# Shaping a nanobody against a DUF3553 protein

The target is a DUF3553 domain-containing protein from Bacteroidota, possibly one domain of it: MVEHTPSSDFVASDTSGLKEGDKVEHQKFGFGVVIKMEGAAHNPIATVKFDQNGEKKIMLNYAKLRIL

The starting binder is a 124-residue nanobody: QVQLQESGGGLVQPGGSLRLSCAASGRTFGIYSMGWFRQAPGKGREFVASIGGDGSNTDYTDSVKGRFTISRDNAKNTMYLQMNNLKPEDTATYYCARPDYDIFTSREEDYDHWGQGTQVTVSS

Predicted starting complex, target first:
């Protein structure tokens, strides 16, 4: 695992509008692209392909993601 | 700082049932996913099941589907594994684990905190 140093202006985004194809920054895993959305509407999960940390499923409630 | 403690292991006959518990200390239990892993003697530690923060998302390794049920009670800071129809190949030390981040995962390397383990032995 490659630990990411967050952008200096990092503030986690409201993820309610997140969709496949969106580019994101994760506080720990760095930059990536959303490749799949799943999960219940009240507990959605995004699969993100991170440039340096591979594919991970991110629980979007309380996610440490910034939408780019 | 989170600490995890498993309980509920023991010796059981094939076809029997056990319920494992994982008590968590620390804050914000319900925003993290959690998982169960197991390690049989002479083998690597393998994924068993995972559960999302509010309990609505679950995943299971194929060999336990239909027999094991993962659940959680966030008011009690506790995760459970109900194990039914136990088989000798389920014999292992069972560990609960939690990532530090917002991931839902079956990969051992993504888990940051681990319990000490509880022994489950299925023998006739």

The site spans target strand residues H26, I45, K56, K57, I58 and M59, and loop residues K28, F29, G39, H42, N43, Y62 and A63. All three of the binder's CDR loops reach it. Numbering runs sequentially along each chain, without an antibody scheme. Every structure and binding outcome here is predicted rather than measured.

## Step 1: Y101F

Q: How would binding shift if the binder took on Y101F?

A: It is predicted to stay about level. In CDR3, either ring rests against target H26 and K28, so the tyrosine hydroxyl seems dispensable. The working design keeps Y101.

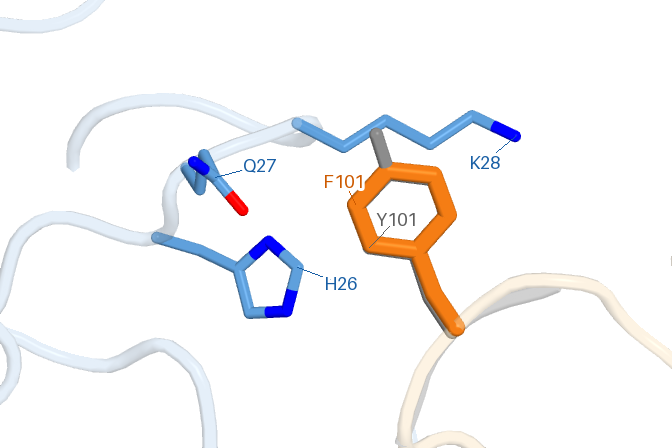
Y101F near target H26, Q27 and K28, with the old side chain gray, the new one orange and target residues blue. The close-ups each come from a single predicted structure, whose polar contacts are dashed; only those that persist from model to model count as bonds in the text.

## Step 2: I31N

Q: Is the I31N variant an improvement on the working design?

A: No, its predicted binding is on par. This CDR1 position touches target Y62 whether it is greasy isoleucine or polar asparagine, suggesting that it need not be hydrophobic. I31 stays.

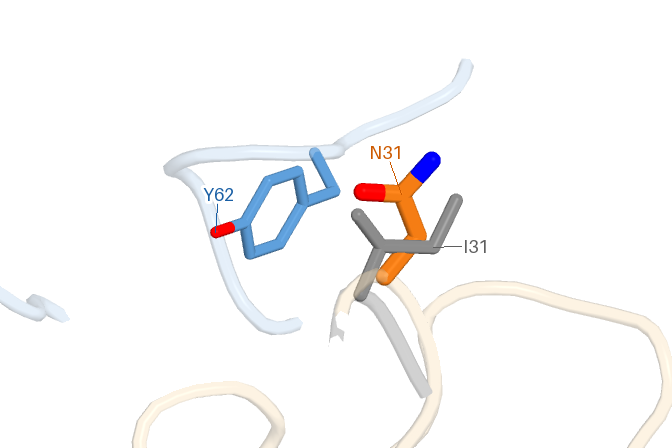
I31N beside target Y62.

## Step 3: F104A

Q: F104A: good idea or bad idea for binding?

A: Bad idea; predicted binding drops. In CDR3, F104 lies against target I45 and M59 while its backbone hydrogen-bonds to that of K57. With alanine, the binder has no reliable modelled placement, perhaps because a methyl group leaves this nonpolar patch uncovered. F104 stays.

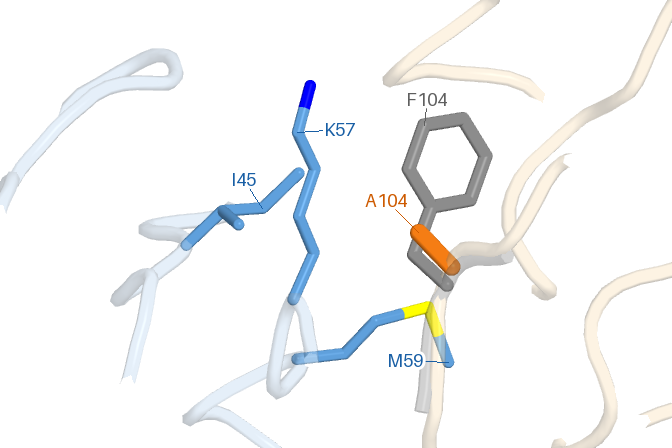
F104A with target I45, K57 and M59.

## Step 4: S56G

Q: What would S56G do to binding?

A: Little change is expected. The CDR2 serine hydrogen-bonds to target N43, which glycine only grazes. Binder D54 also bonds to N43 in the working design, which may make the serine expendable. The change is not adopted.

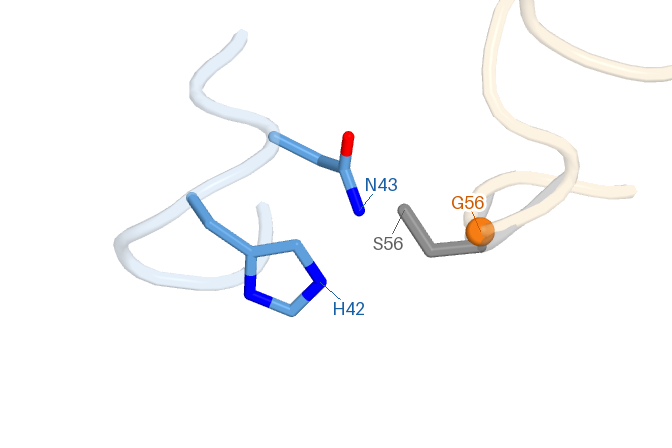
S56G near target H42 and N43.

## Step 5: D110E

Q: Does D110E improve on the working design?

A: Yes, it is a predicted improvement. Both acids at this CDR3 position form a salt bridge with target K56, and binder R107 now gains a hydrogen bond to the backbone of target E55. Glutamate's extra reach may let the loop settle more comfortably. E110 is carried forward.

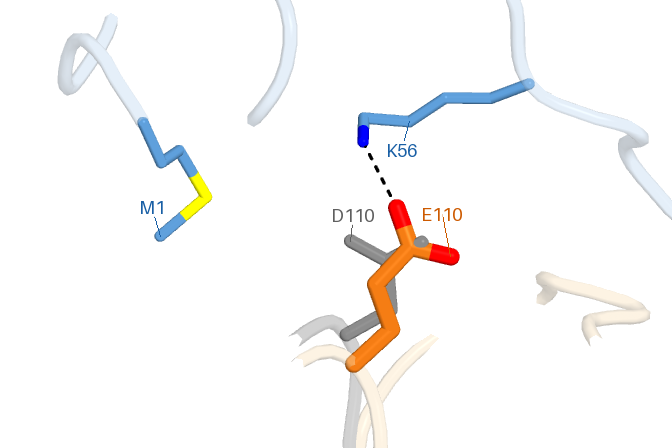
D110E with target M1 and K56.

## Step 6: S33G and D102G

Q: Are S33G and D102G together a good idea?

A: No, predicted binding falls sharply. S33 in CDR1 touches target M59. D102 in CDR3 hydrogen-bonds to target H26 and the backbones of M59 and K64, and lies against A63. The double variant yields no trustworthy pose. Glycines remove side chains and can loosen loops, but we cannot divide the blame. Neither is kept.

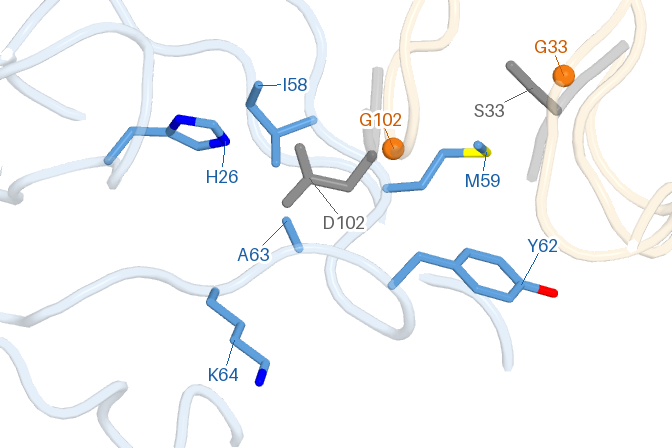
D102G and S33G with target H26, I58, M59, Y62, A63 and K64.

## Step 7: D102S

Q: How would binding respond to D102S?

A: It is predicted to weaken. Serine keeps the backbone bond to target M59 and touches Y62, but gives up aspartate's contacts with H26, A63 and K64. It is probably too small to replace them. D102 stays.

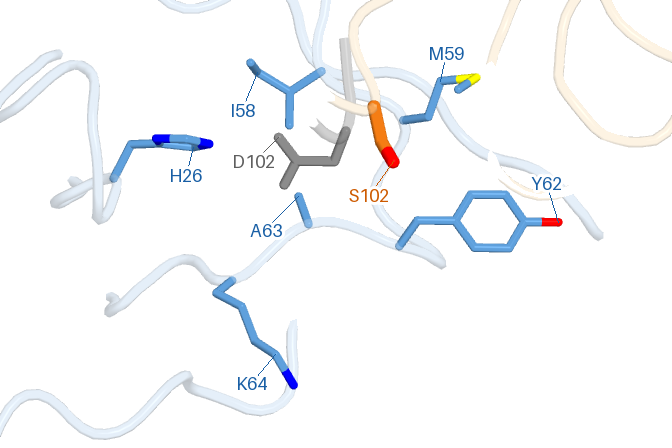
D102S with target H26, I58, M59, Y62, A63 and K64.

## Step 8: I31E

Q: Is I31E an advance on the working design?

A: Yes, binding is predicted to improve. Glutamate sits against target Y62 just as isoleucine does, so the contacts don't explain the gain. An acid may suit this lysine-rich site, though no new salt bridge appears. E31 joins E110 in the working design.

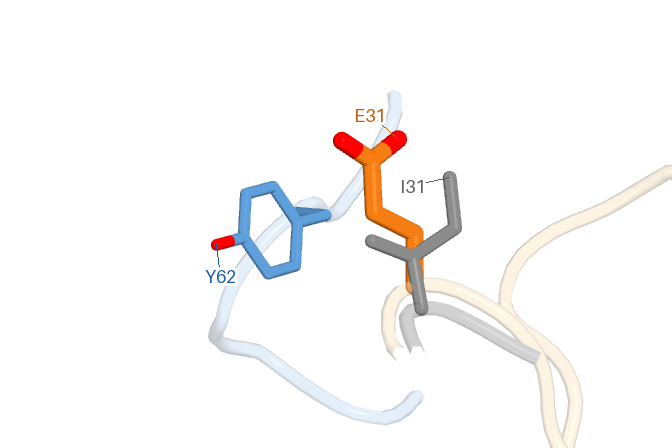
I31E beside target Y62.

## Step 9: D102F

Q: What about D102F, good idea or bad?

A: Neither, really; predicted binding holds steady. Phenylalanine loses the hydrogen bonds to target H26 and K64 and the contact with I58, but keeps the M59 backbone bond and lies against Y62 and A63. Binder Y101 trades target H26 for F29. Aromatic packing plausibly repays the lost polar bonds, as serine cannot. D102 stays for now.

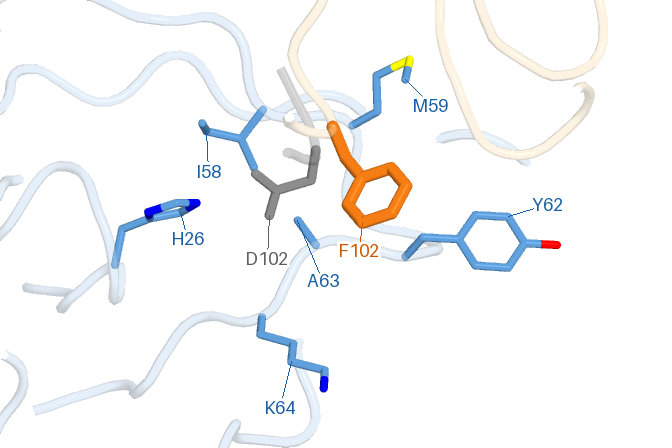
D102F with target H26, I58, M59, Y62, A63 and K64.

## Step 10: F104L

Q: Where would F104L take binding?

A: Far lower, by prediction. Leucine keeps the backbone bond and packing with target K57, exchanging I45 for M59. Elsewhere, binder D102 loses target H26 and binder S33 loses M59, despite new contacts along binder residues 101 to 103. A branched side chain may seat the loop differently from a flat ring. F104 stays.

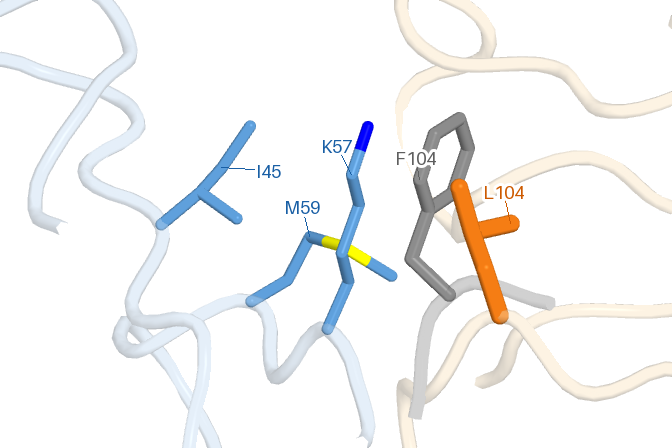
F104L with target I45, K57 and M59.

## Step 11: E31A and N57K

Q: Is the variant with E31A and N57K an improvement?

A: No, it is predicted to be a long way backward. E31 touches target Y62, while N57 in CDR2 bonds to the backbone of target N43 and rests on I45. No dependable pose emerges for the variant. Removing an acid and adding a base may be unwelcome near the target's lysines, but neither change is tested alone. Both are dropped.

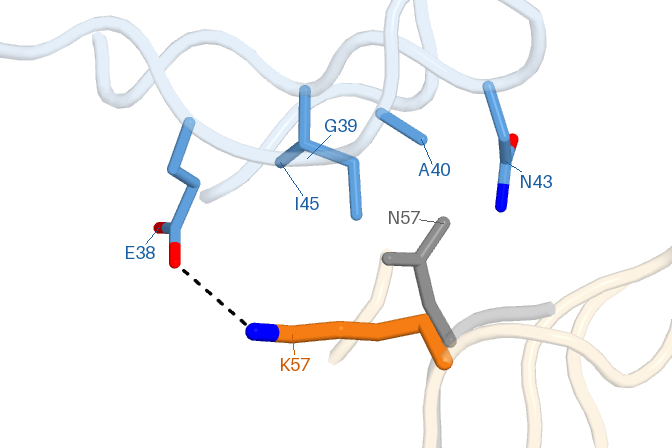
N57K with target E38, G39, A40, N43 and I45.

## Step 12: D102G and D112N

Q: Good idea or bad: D102G with D112N?

A: Bad; predicted binding drops steeply. Of aspartate's contacts, G102 retains only the backbone bond to target M59. In CDR3, D112 by now just brushes target K28, and asparagine makes no lasting contact. Binder Y101 leaves H26 and K28 for Y62, while binder D100 forms a salt bridge with K28. Damage from glycine would fit step 7, but D112N may contribute. Neither is kept.

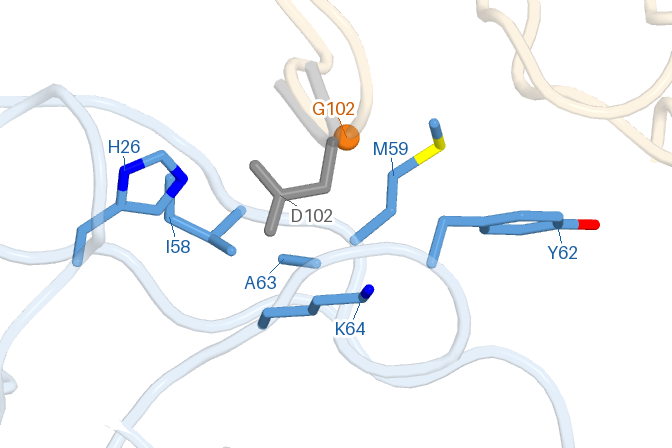
D102G with target H26, I58, M59, Y62, A63 and K64.

## Step 13: F104M

Q: How would binding shift with F104M?

A: It is expected to weaken. Methionine preserves the backbone bond to target K57, but packs against M59 in place of I45 and K57. With alanine and leucine also faring worse, the ring's shape seems to matter beyond simple hydrophobicity. F104 stays.

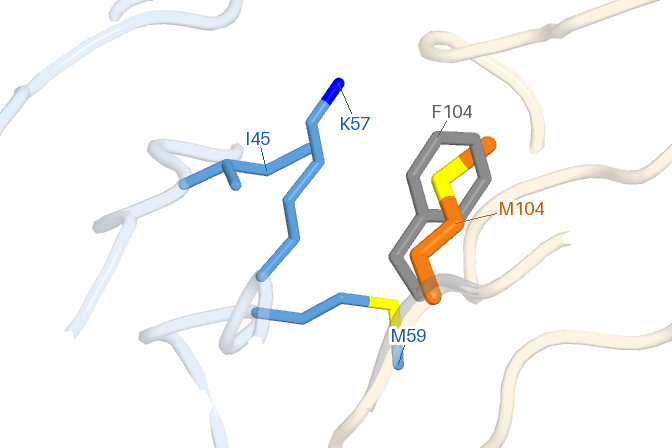
F104M with target I45, K57 and M59.

## Step 14: Y101E and D102F

Q: Do Y101E and D102F together improve on the working design?

A: Yes, the predicted improvement is large. E101 keeps tyrosine's contacts with target H26 and K28 and adds F29. F102 again trades side-chain hydrogen bonds for packing against Y62 and A63, while binder F104 loses target I45.

D102F alone is neutral on this same design, so Y101E makes the difference, though it may need F102 beside it. Placing an acid near K28 could help, even without a modelled salt bridge. Both changes are carried forward.

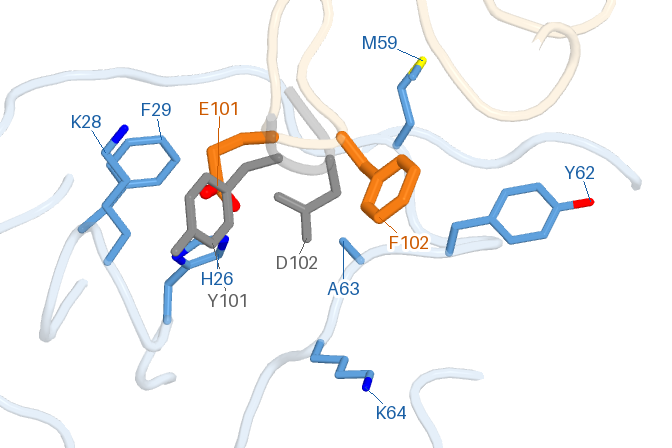
D102F and Y101E with target H26, K28, F29, M59, Y62, A63 and K64.

## Step 15: S33A

Q: Is S33A a good idea or a bad one?

A: Neither; computed binding is about the same. Alanine touches target M59 as serine does, so the hydroxyl appears unnecessary. S33 stays.

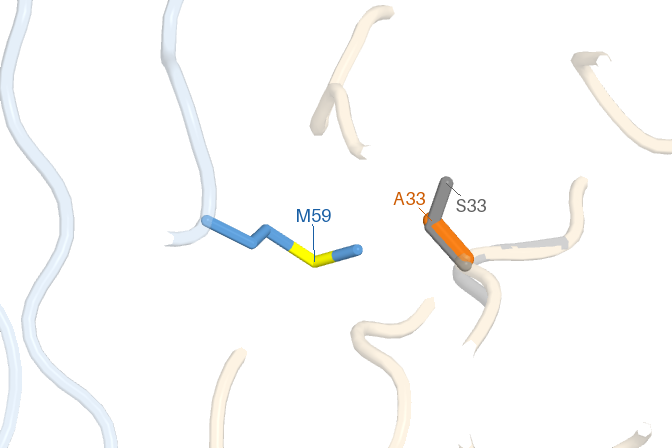
S33A beside target M59.

## Step 16: N57I

Q: What happens to binding with N57I?

A: It is predicted to hold level. In the current working design, N57 simply rests against target I45, and isoleucine does likewise. A greasier partner brings no evident benefit, so N57 stays.

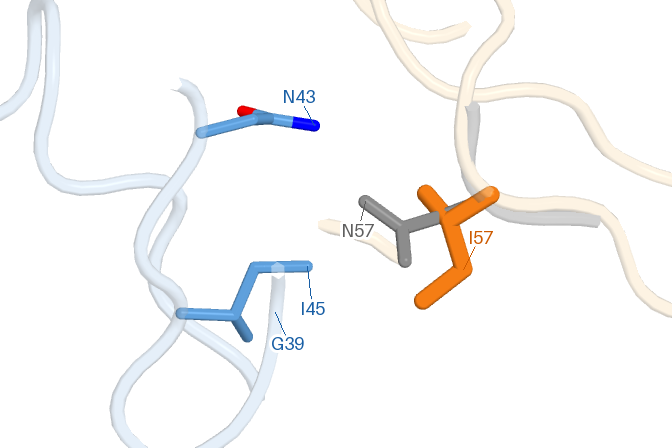
N57I with target G39, N43 and I45.

## What this target wants

The best design comes from step 14 and carries I31E, Y101E, D102F and D110E. It is predicted to bind far better than the start, with a confidently modelled interface.

Its sequence is: QVQLQESGGGLVQPGGSLRLSCAASGRTFGEYSMGWFRQAPGKGREFVASIGGDGSNTDYTDSVKGRFTISRDNAKNTMYLQMNNLKPEDTATYYCARPDEFIFTSREEEYDHWGQGTQVTVSS

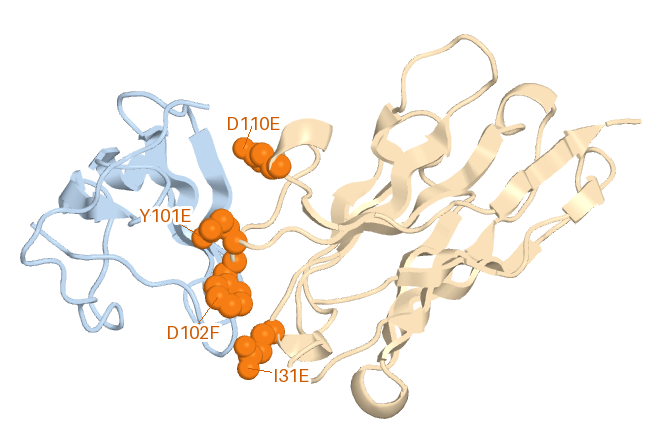
The final complex, with the target pale blue, the binder pale orange and side chains that differ from the start as orange spheres.

The predictions favor an interface centred on CDR3, with binder positions 102 and 104 hydrogen-bonding backbone to backbone with target M59 and K57. Position 104 does best as phenylalanine. Position 102 accepts aspartate's polar bonds or phenylalanine's packing, and the strongest predicted combination is F102 beside E101, which meets target H26, K28 and F29.

Glutamate is also favored at binder 110, paired with target K56, and at binder 31, against Y62. Binder I103 on target F29 and binder D54 at target H42 and N43 complete the interface, though neither is varied. Positions 33, 56 and 57 tolerate alanine, glycine and isoleucine respectively, without predicted gain.

The predictions argue against alanine, leucine or methionine at 104 and serine at 102. They also disfavor both pairs containing G102, and E31A with N57K, although the cost of each change within those pairs remains unknown.